Designing a minibinder against YafP

The surface covered by this binder consisted of one face of a target helix and the neighboring strand at the start of the target chain. The helix offered a run of nonpolar side chains with charged residues alongside, and the strand offered backbone groups for hydrogen bonding. The target was YafP, a putative N-acetyltransferase from Gammaproteobacteria, and the binder was a 64-residue protein with two helices joined by a loop.

Target sequence: MIIIRQFQSGEEAVLRKLMFDTIRSVNIQHYSNSQVNAWAHSDVVDKSWQDRLRSNQPLVAVLNGKIVGFADIQADGLIDHFFCHAEHQGQGIGKALMLALLEHSKITNTTRLFSHVSKTAKPFFEYFGFQVIKEQQVKVRGEVLTNYLMEKSMPAC

Starting binder sequence: NDRAEVIIILLQMADSTMMSILRRRRRRRRRGGRGRGREEERDARDYAYLPRIYKRIIELLKQQ

The two are predicted to dock like this:
Amino acid sequence: MIIIRQFQSGEEAVLRKLMFDTIRSVNIQHYSNSQVNAWAHSDVVDKSWQDRLRSNQPLVAVLNGKIVGFADIQADGLIDHFFCHAEHQGQGIGKALMLALLEHSKITNTTRLFSHVSKTAKPFFEYFGFQVIKEQQVKVRGEVLTNYLMEKSMPAC
Amino acid sequence: NDRAEVIIILLQMADSTMMSILRRRRRRRRRGGRGRGREEERDARDYAYLPRIYKRIIELLKQQ
């Protein structure tokens, strides 16, 4: 059973490692080794990471007592992080996280959701009704990575 | 069945919110109340959030 809950203080290293491992093992399908190394250059927990998690307050997905994914949604509708563990792909973890973010947005009356979506995640976001607004090139540590600005409109209530 | 999955997720979010409140109260008791004001504001926001989660669950059940 997949459990969705809020991030808890003290889990910063687990989430940093999860993000680092996922980029290097899943996103490698659509990005070169040098692009992946630039994107996921460190698994170190620094103050910036701690502050970002404290501010963003992500949801975590737990399976058999293990954190297997996390995602956030900000007050302006930005989905800044969305990561599922490589070893648990295809087990519905991404769907559970996305459904949780969509319901969170309904509870907070957020009507525009948007994200800067990797090549790897683009078909997943399209399945949940996000549309590509534009293709973007992002410079990261000497590399240029393509991602997509994607948006979804939520009914106003 | 997406509706059932959403209801399960909302119940899990409600449980997580309550556990966060309880964890903050446990920390306050161990510290003798130090840092109480900010944690009490967070508790109040989370308590306001809980009814919205339950209202959403009820709405989904009514659509059956």

Nothing was measured in a lab: both the structures and the effect of each change were computed. Each variant was made from the working design, the best one up to that point, and compared with it. All mutations were in the binder.

The first variant combined I9A/Y49G, and predicted binding was greatly reduced. I9, in the binder's first helix, had nestled among the target's I4, A96, L99 and A100, while Y49, in the second helix, had rested on the target's H104 and I107. The variant could not be placed reliably on the target. Alanine and glycine remove most of that packing surface, and glycine also tends to destabilize helices, so either mutation could have been responsible.

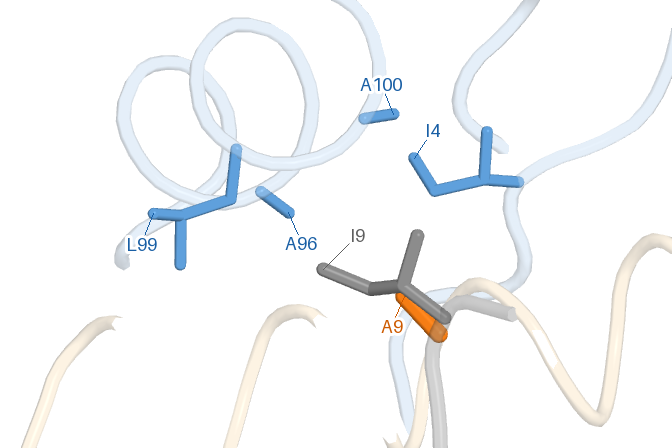
I9A laid onto the earlier pose near target I4, A96, L99 and A100, with the old side chain gray, the new one orange and target residues blue. The close-ups each come from a single predicted structure, whose polar contacts are dashed; the discussion ignores those that don't recur across predictions.

With L10I/R56Q, predicted binding was also sharply reduced. L10, in the first helix, had lain against the target's E103. R56, in the second, had formed a salt bridge with that same glutamate, despite sitting near the like charge of target K106. No dependable complex emerged. Glutamine cannot form a salt bridge and isoleucine branches closer to the backbone than leucine, so both contacts with E103 may have suffered.

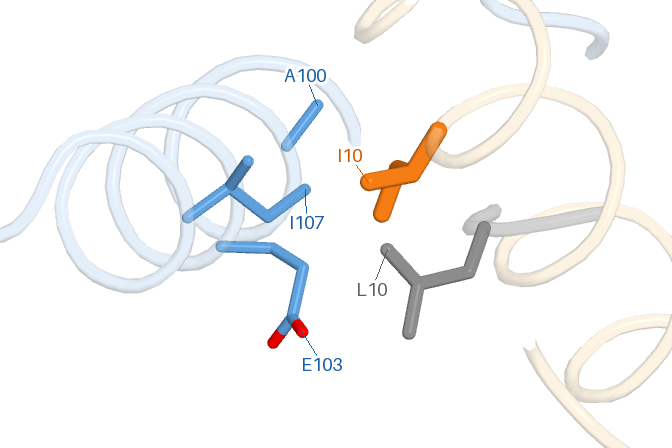
L10I with target A100, E103 and I107.

D2F/Q12W/Y49T/R52Y reduced predicted binding by a wide margin. In the first helix, D2 had paired with the charge of target K95, and Q12 had touched target I3 while hydrogen bonding to the backbone of I2 and I4. In the second, Y49 and R52 had both contacted target I107. The variant's position was uncertain. Tryptophan is a poor substitute for an amide that both donates and accepts hydrogen bonds, but the loss could not be assigned to one mutation.

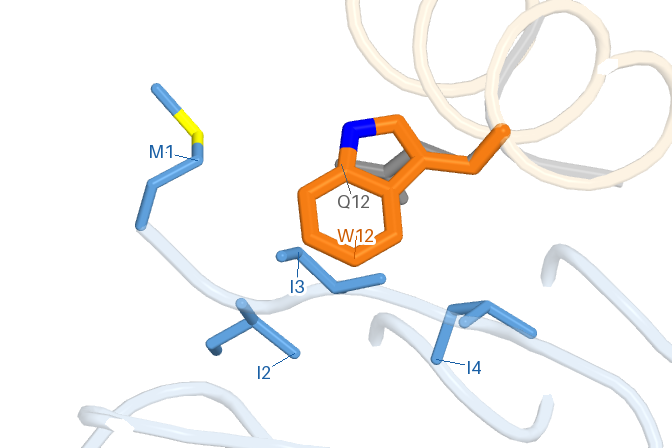
Q12W laid onto the earlier pose beside target M1, I2, I3 and I4.

The single mutation M19Q improved predicted binding. Neither residue at this first-helix position kept a steady contact with the target. Elsewhere, the binder's Y49 gained a hydrogen bond to target H104, and its R56 began to pack against target I107. The effect was presumably indirect, perhaps a small change in how the helices settled. This variant became the working design.

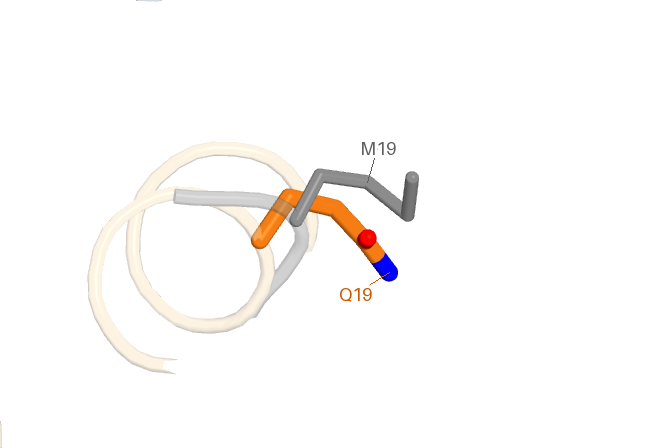
M19Q, with no target residue close enough to be drawn.

Next came E5L/I58A, for which predicted binding was improved. E5, in the first helix, had formed a salt bridge with target K95 and touched L99. Leucine gave up the bridge and kept the L99 contact, which a nonpolar side chain may suit better. Position 58, in the second helix, had no consistent target contact before or after. Neither mutation was tried alone, and both were carried forward.

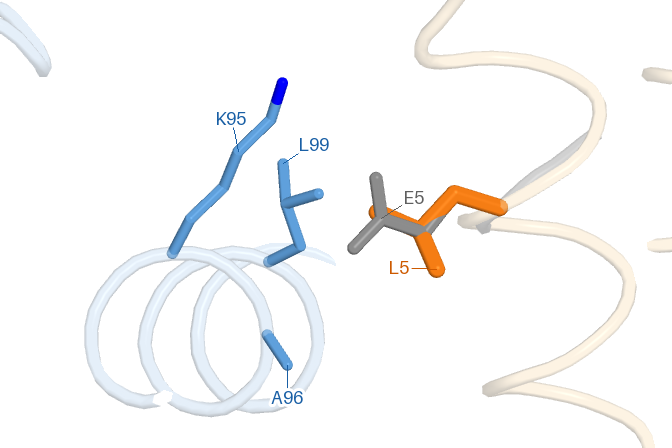
E5L with target K95, A96 and L99.

Predicted binding was reduced by R23K/Y49R. The first-helix R23 had leaned on target Q8, which lysine only grazed. Y49 had packed on target H104 and I107 and hydrogen bonded to the histidine, whereas arginine merely brushed H104, I107 and T108. A flexible, charged chain probably covers this patch less well than a flat ring, although the weaker Q8 contact may also have mattered.

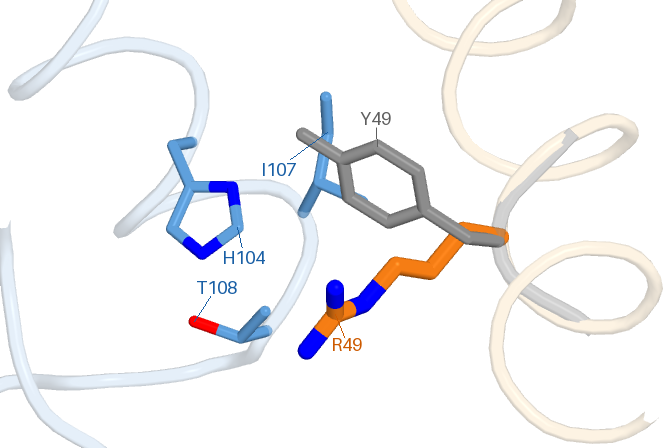
Y49R with target H104, I107 and T108.

The variant V6A/L10Q/Y49K/R52F showed a large reduction in predicted binding. From the first helix, V6 had contacted target L99 and E103, and L10 had contacted E103. From the second, Y49 and R52 had covered H104 and I107 between them. No trustworthy arrangement was found for the new side chains. Putting polar chains in place of the leucine and the tyrosine ring could have cost packing on both helices, but the individual effects could not be separated.

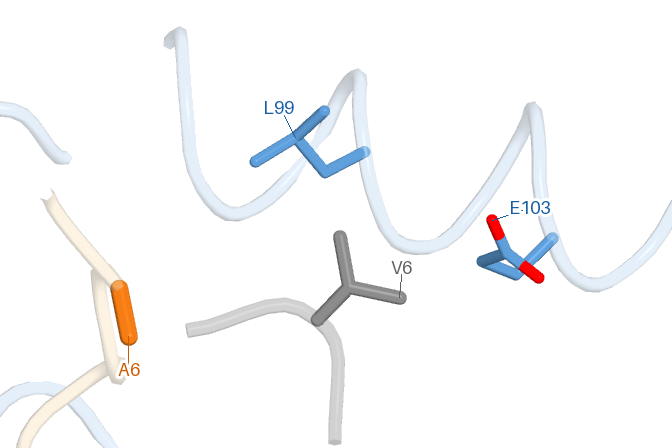
V6A laid onto the earlier pose near target L99 and E103.

I9V/S16T/R42E/Y49R left predicted binding much reduced, with no well-defined complex. Valine shortened the side chain that had filled the hollow between the target's strand and helix. S16, also in the first helix, had touched target R5 and hydrogen bonded to the backbone of Q6, where threonine's extra methyl group might crowd. R42, in the second helix, had only skimmed target R54 and Q57. The Y49 ring was removed too, leaving several plausible causes.

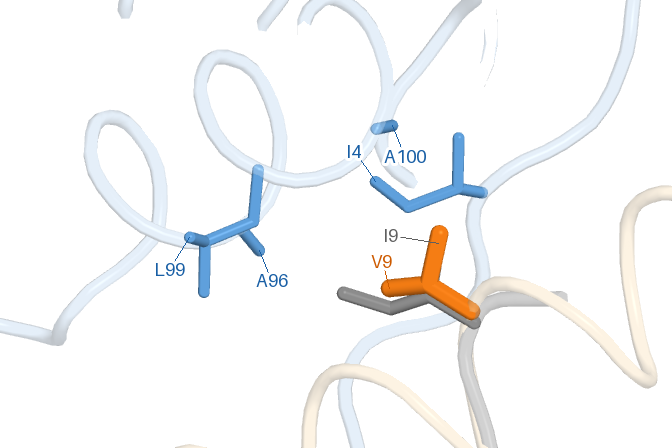
I9V with target I4, A96, L99 and A100.

For R56T alone, predicted binding was strongly reduced. The arginine had reached from the second helix to form its salt bridge with target E103, while the short, neutral threonine made only glancing contact with E103 and I107. The result suggested that arginine's reach and charge were worth more than any repulsion from target K106. It also fitted the earlier loss in the variant containing R56Q.

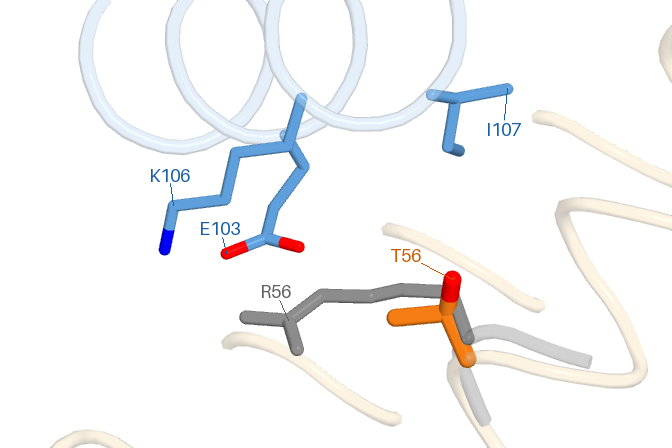
R56T with target E103, K106 and I107.

L10A, another single mutation, greatly reduced predicted binding. Leucine had packed against target E103, and with alanine the binder no longer took up a clear position. Glutamate has a nonpolar stem beneath its charged tip, and leucine probably covered it in a way that a methyl group could not. Leucine may also have helped hold the binder's own helices together.

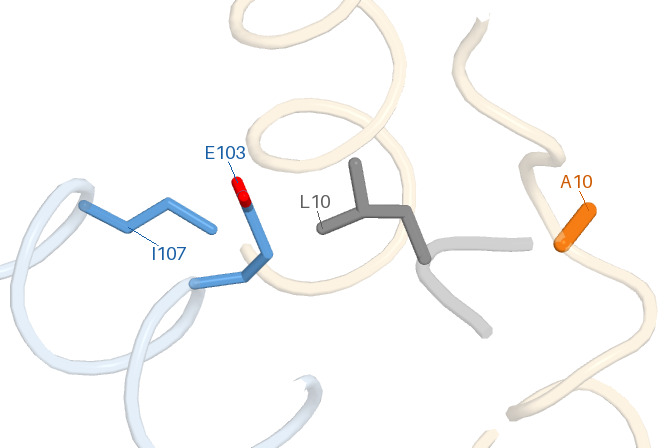
L10A laid onto the earlier pose near target E103 and I107.

When M13F/S20L was introduced, predicted binding was heavily reduced. Both positions lay in the first helix, where M13 had fitted against target A100 and H104 and S20 had hydrogen bonded to target Q6. The modelled complex was too uncertain to read. A rigid ring may not fit where flexible methionine did, and leucine has no hydroxyl to continue the serine's bond.

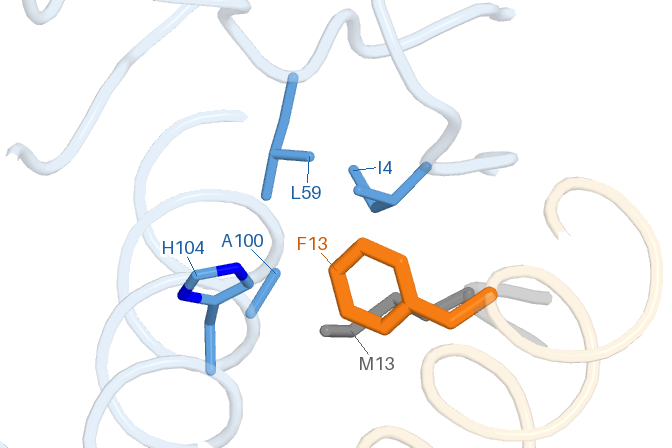
M13F with target I4, L59, A100 and H104.

The combination V6A/T17V/P51A/R52L improved predicted binding. In the first helix, A6 kept the contact with target E103 but lost L99, and V17 gave up a marginal touch on target Q6. In the second, L52 packed on target I107 as arginine had, and position 51 stayed clear of the target. The binder's L5 also gained packing on target K95, while its S20 lost the bond to Q6.

Replacing proline may have steadied the second helix, and leucine is a natural partner for isoleucine, but neither explanation was isolated. The result did show that alanine at position 6 and loss of the S20 bond could be tolerated. All four mutations entered the working design.

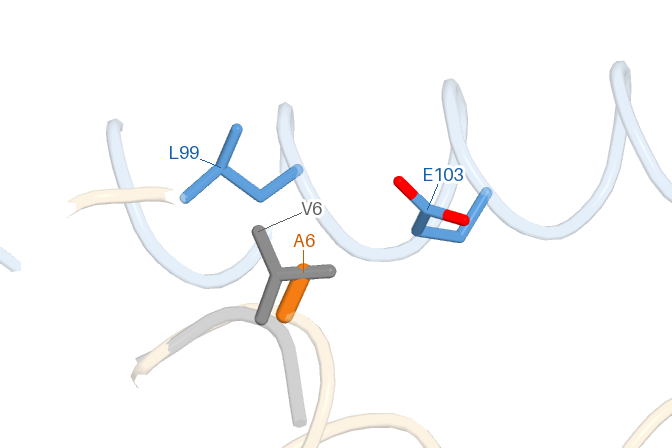
V6A with target L99 and E103.

After G35N, predicted binding was essentially unchanged. This position lay in the binder's loop, and neither glycine nor asparagine held a contact with the target, so there was little to gain or lose at the interface. The working design kept its glycine.

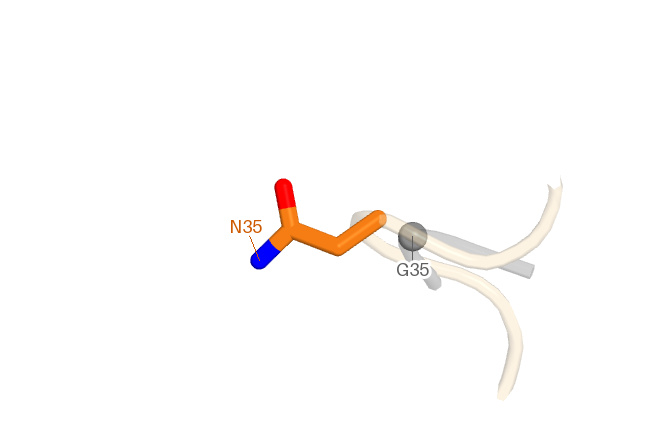
G35N, with no target residue near enough to be drawn.

E39D/I53L left predicted binding about the same. Both positions were in the second helix. Residue 39 stayed acidic and made no regular target contact, while leucine at 53 lay against target I107 just as isoleucine had. That contact appeared to accept either branching pattern. The variant was not adopted.

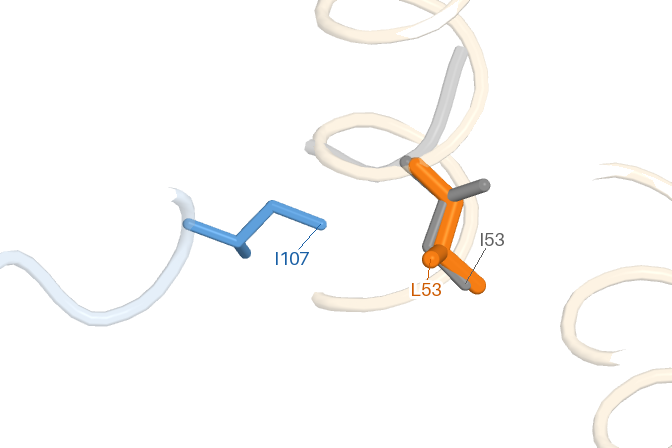
I53L with target I107.

With L5E/A6V/I8R/L52R, predicted binding was more or less unchanged. In the first helix, E5 restored the salt bridge to target K95, V6 regained L99, and R8 hydrogen bonded to the backbone of target I2, where isoleucine had made no steady contact. In the second, R52 packed on target I107 and bonded to its backbone, while R56 lost its packing there. The added polar bonds brought no net gain, possibly because forming them means giving up contact with water. The working design stayed as it was.

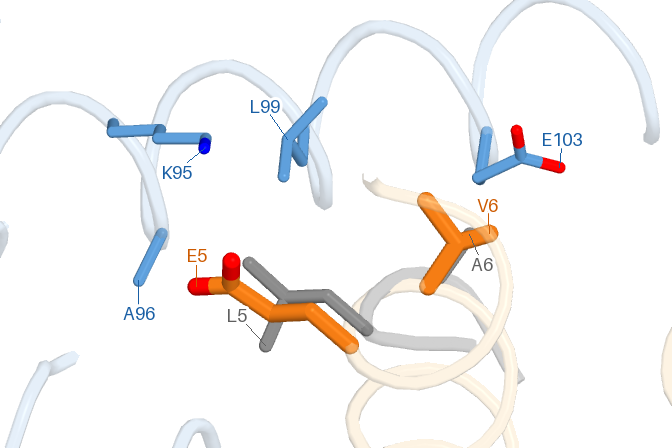
L5E and A6V with target K95, A96, L99 and E103.

L5E/D15F/L52R/I57L reduced predicted binding. E5 again paired with target K95 and touched L99, and R52 lay on target I107, this time without the backbone bond. Positions 15 and 57, in the first and second helices respectively, had no lasting target contacts in either form. The preceding variant had carried L5E and L52R without a net loss, but with different companions, and the contacts did not establish a cause.

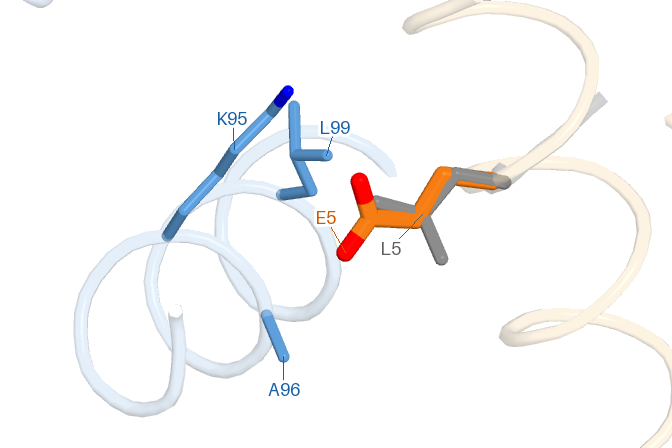
L5E with target K95, A96 and L99.

Predicted binding was reduced for Y49F/L60Y, a pair in the second helix. F49 retained the packing on target H104 and I107 but lacked the hydroxyl for bonding to the histidine. Y60 packed on and hydrogen bonded to target E103, which leucine had hardly reached. The binder's M13 picked up contact with H104 and its R56 with K106, while I9 lost target I4. The missing hydroxyl may have mattered, as may a shift caused by the larger residue at 60.

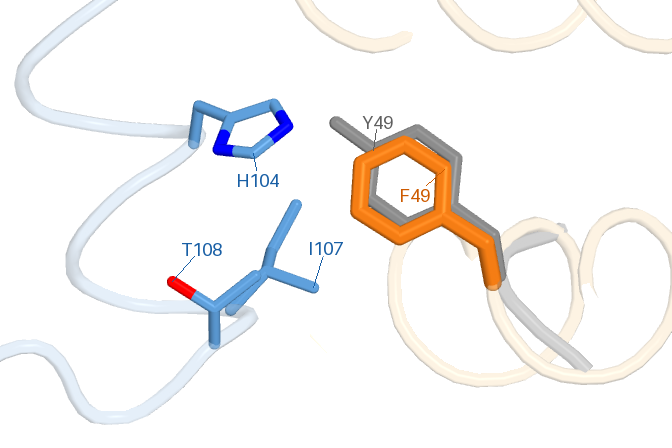
Y49F with target H104, I107 and T108.

L5V/L10I produced a steep reduction in predicted binding. L5 had packed on target K95 and L99, whereas valine scarcely reached L99. I10 still lay against target E103. The binder's M13, S16 and R56 gained packing on target H104, Q6 and K106 respectively, evidently without compensating. Both new residues branch next to the backbone, which suits a helix less well than leucine does, so poorer helix geometry may have added to the lost reach at position 5.

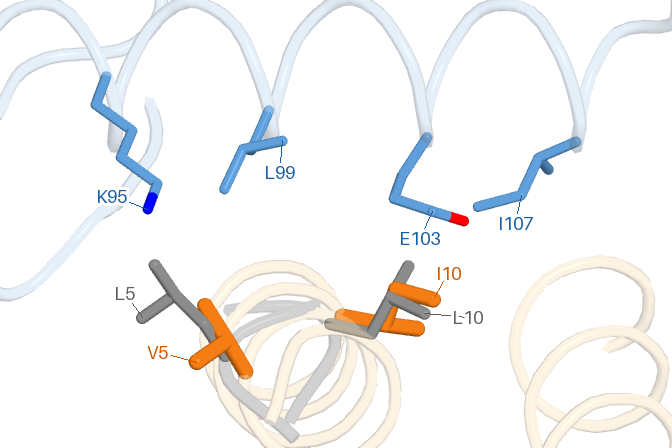
L10I and L5V with target K95, L99, E103 and I107.

The best design overall was the working design reached with V6A/T17V/P51A/R52L, which also carried M19Q and E5L/I58A. Its predicted binding was greatly improved over the start, and its interface was modelled with confidence.

Final binder sequence: NDRALAIIILLQMADSVMQSILRRRRRRRRRGGRGRGREEERDARDYAYLALIYKRIAELLKQQ

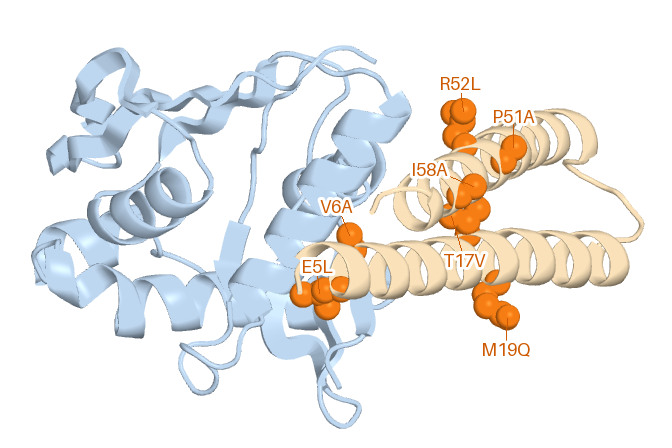
The whole final complex, with the target pale blue, the binder pale orange and the side chains that differ from the start as orange spheres.

For this target, the predictions favored a binder that engaged E103 with both a leucine at position 10 and a long, positive arginine at 56. These had the clearest support, since shortening either alone caused a large loss. They also favored tyrosine at 49, with its ring on target H104 and I107 and its hydroxyl available to the histidine, although it was only ever replaced alongside other mutations.

Around these, the preferred design had leucine at 5 against target K95 and L99, isoleucine at 9 between the target's strand and helix, and flexible methionine at 13 on A100. Its polar D2, Q12 and S16 met target K95 and the strand backbone. The evidence for these positions likewise came from combined changes. Position 6 accepted alanine or valine, and target I107 accepted leucine or arginine at 52 and isoleucine or leucine at 53.

The predictions argued against shrinking the binder's residues 10 and 56 and, less directly, against smaller side chains at 5 and 9, aromatic rings at 12 and 13, or loss of the tyrosine at 49. Extra hydrogen bonds and salt bridges did not by themselves ensure better predicted binding.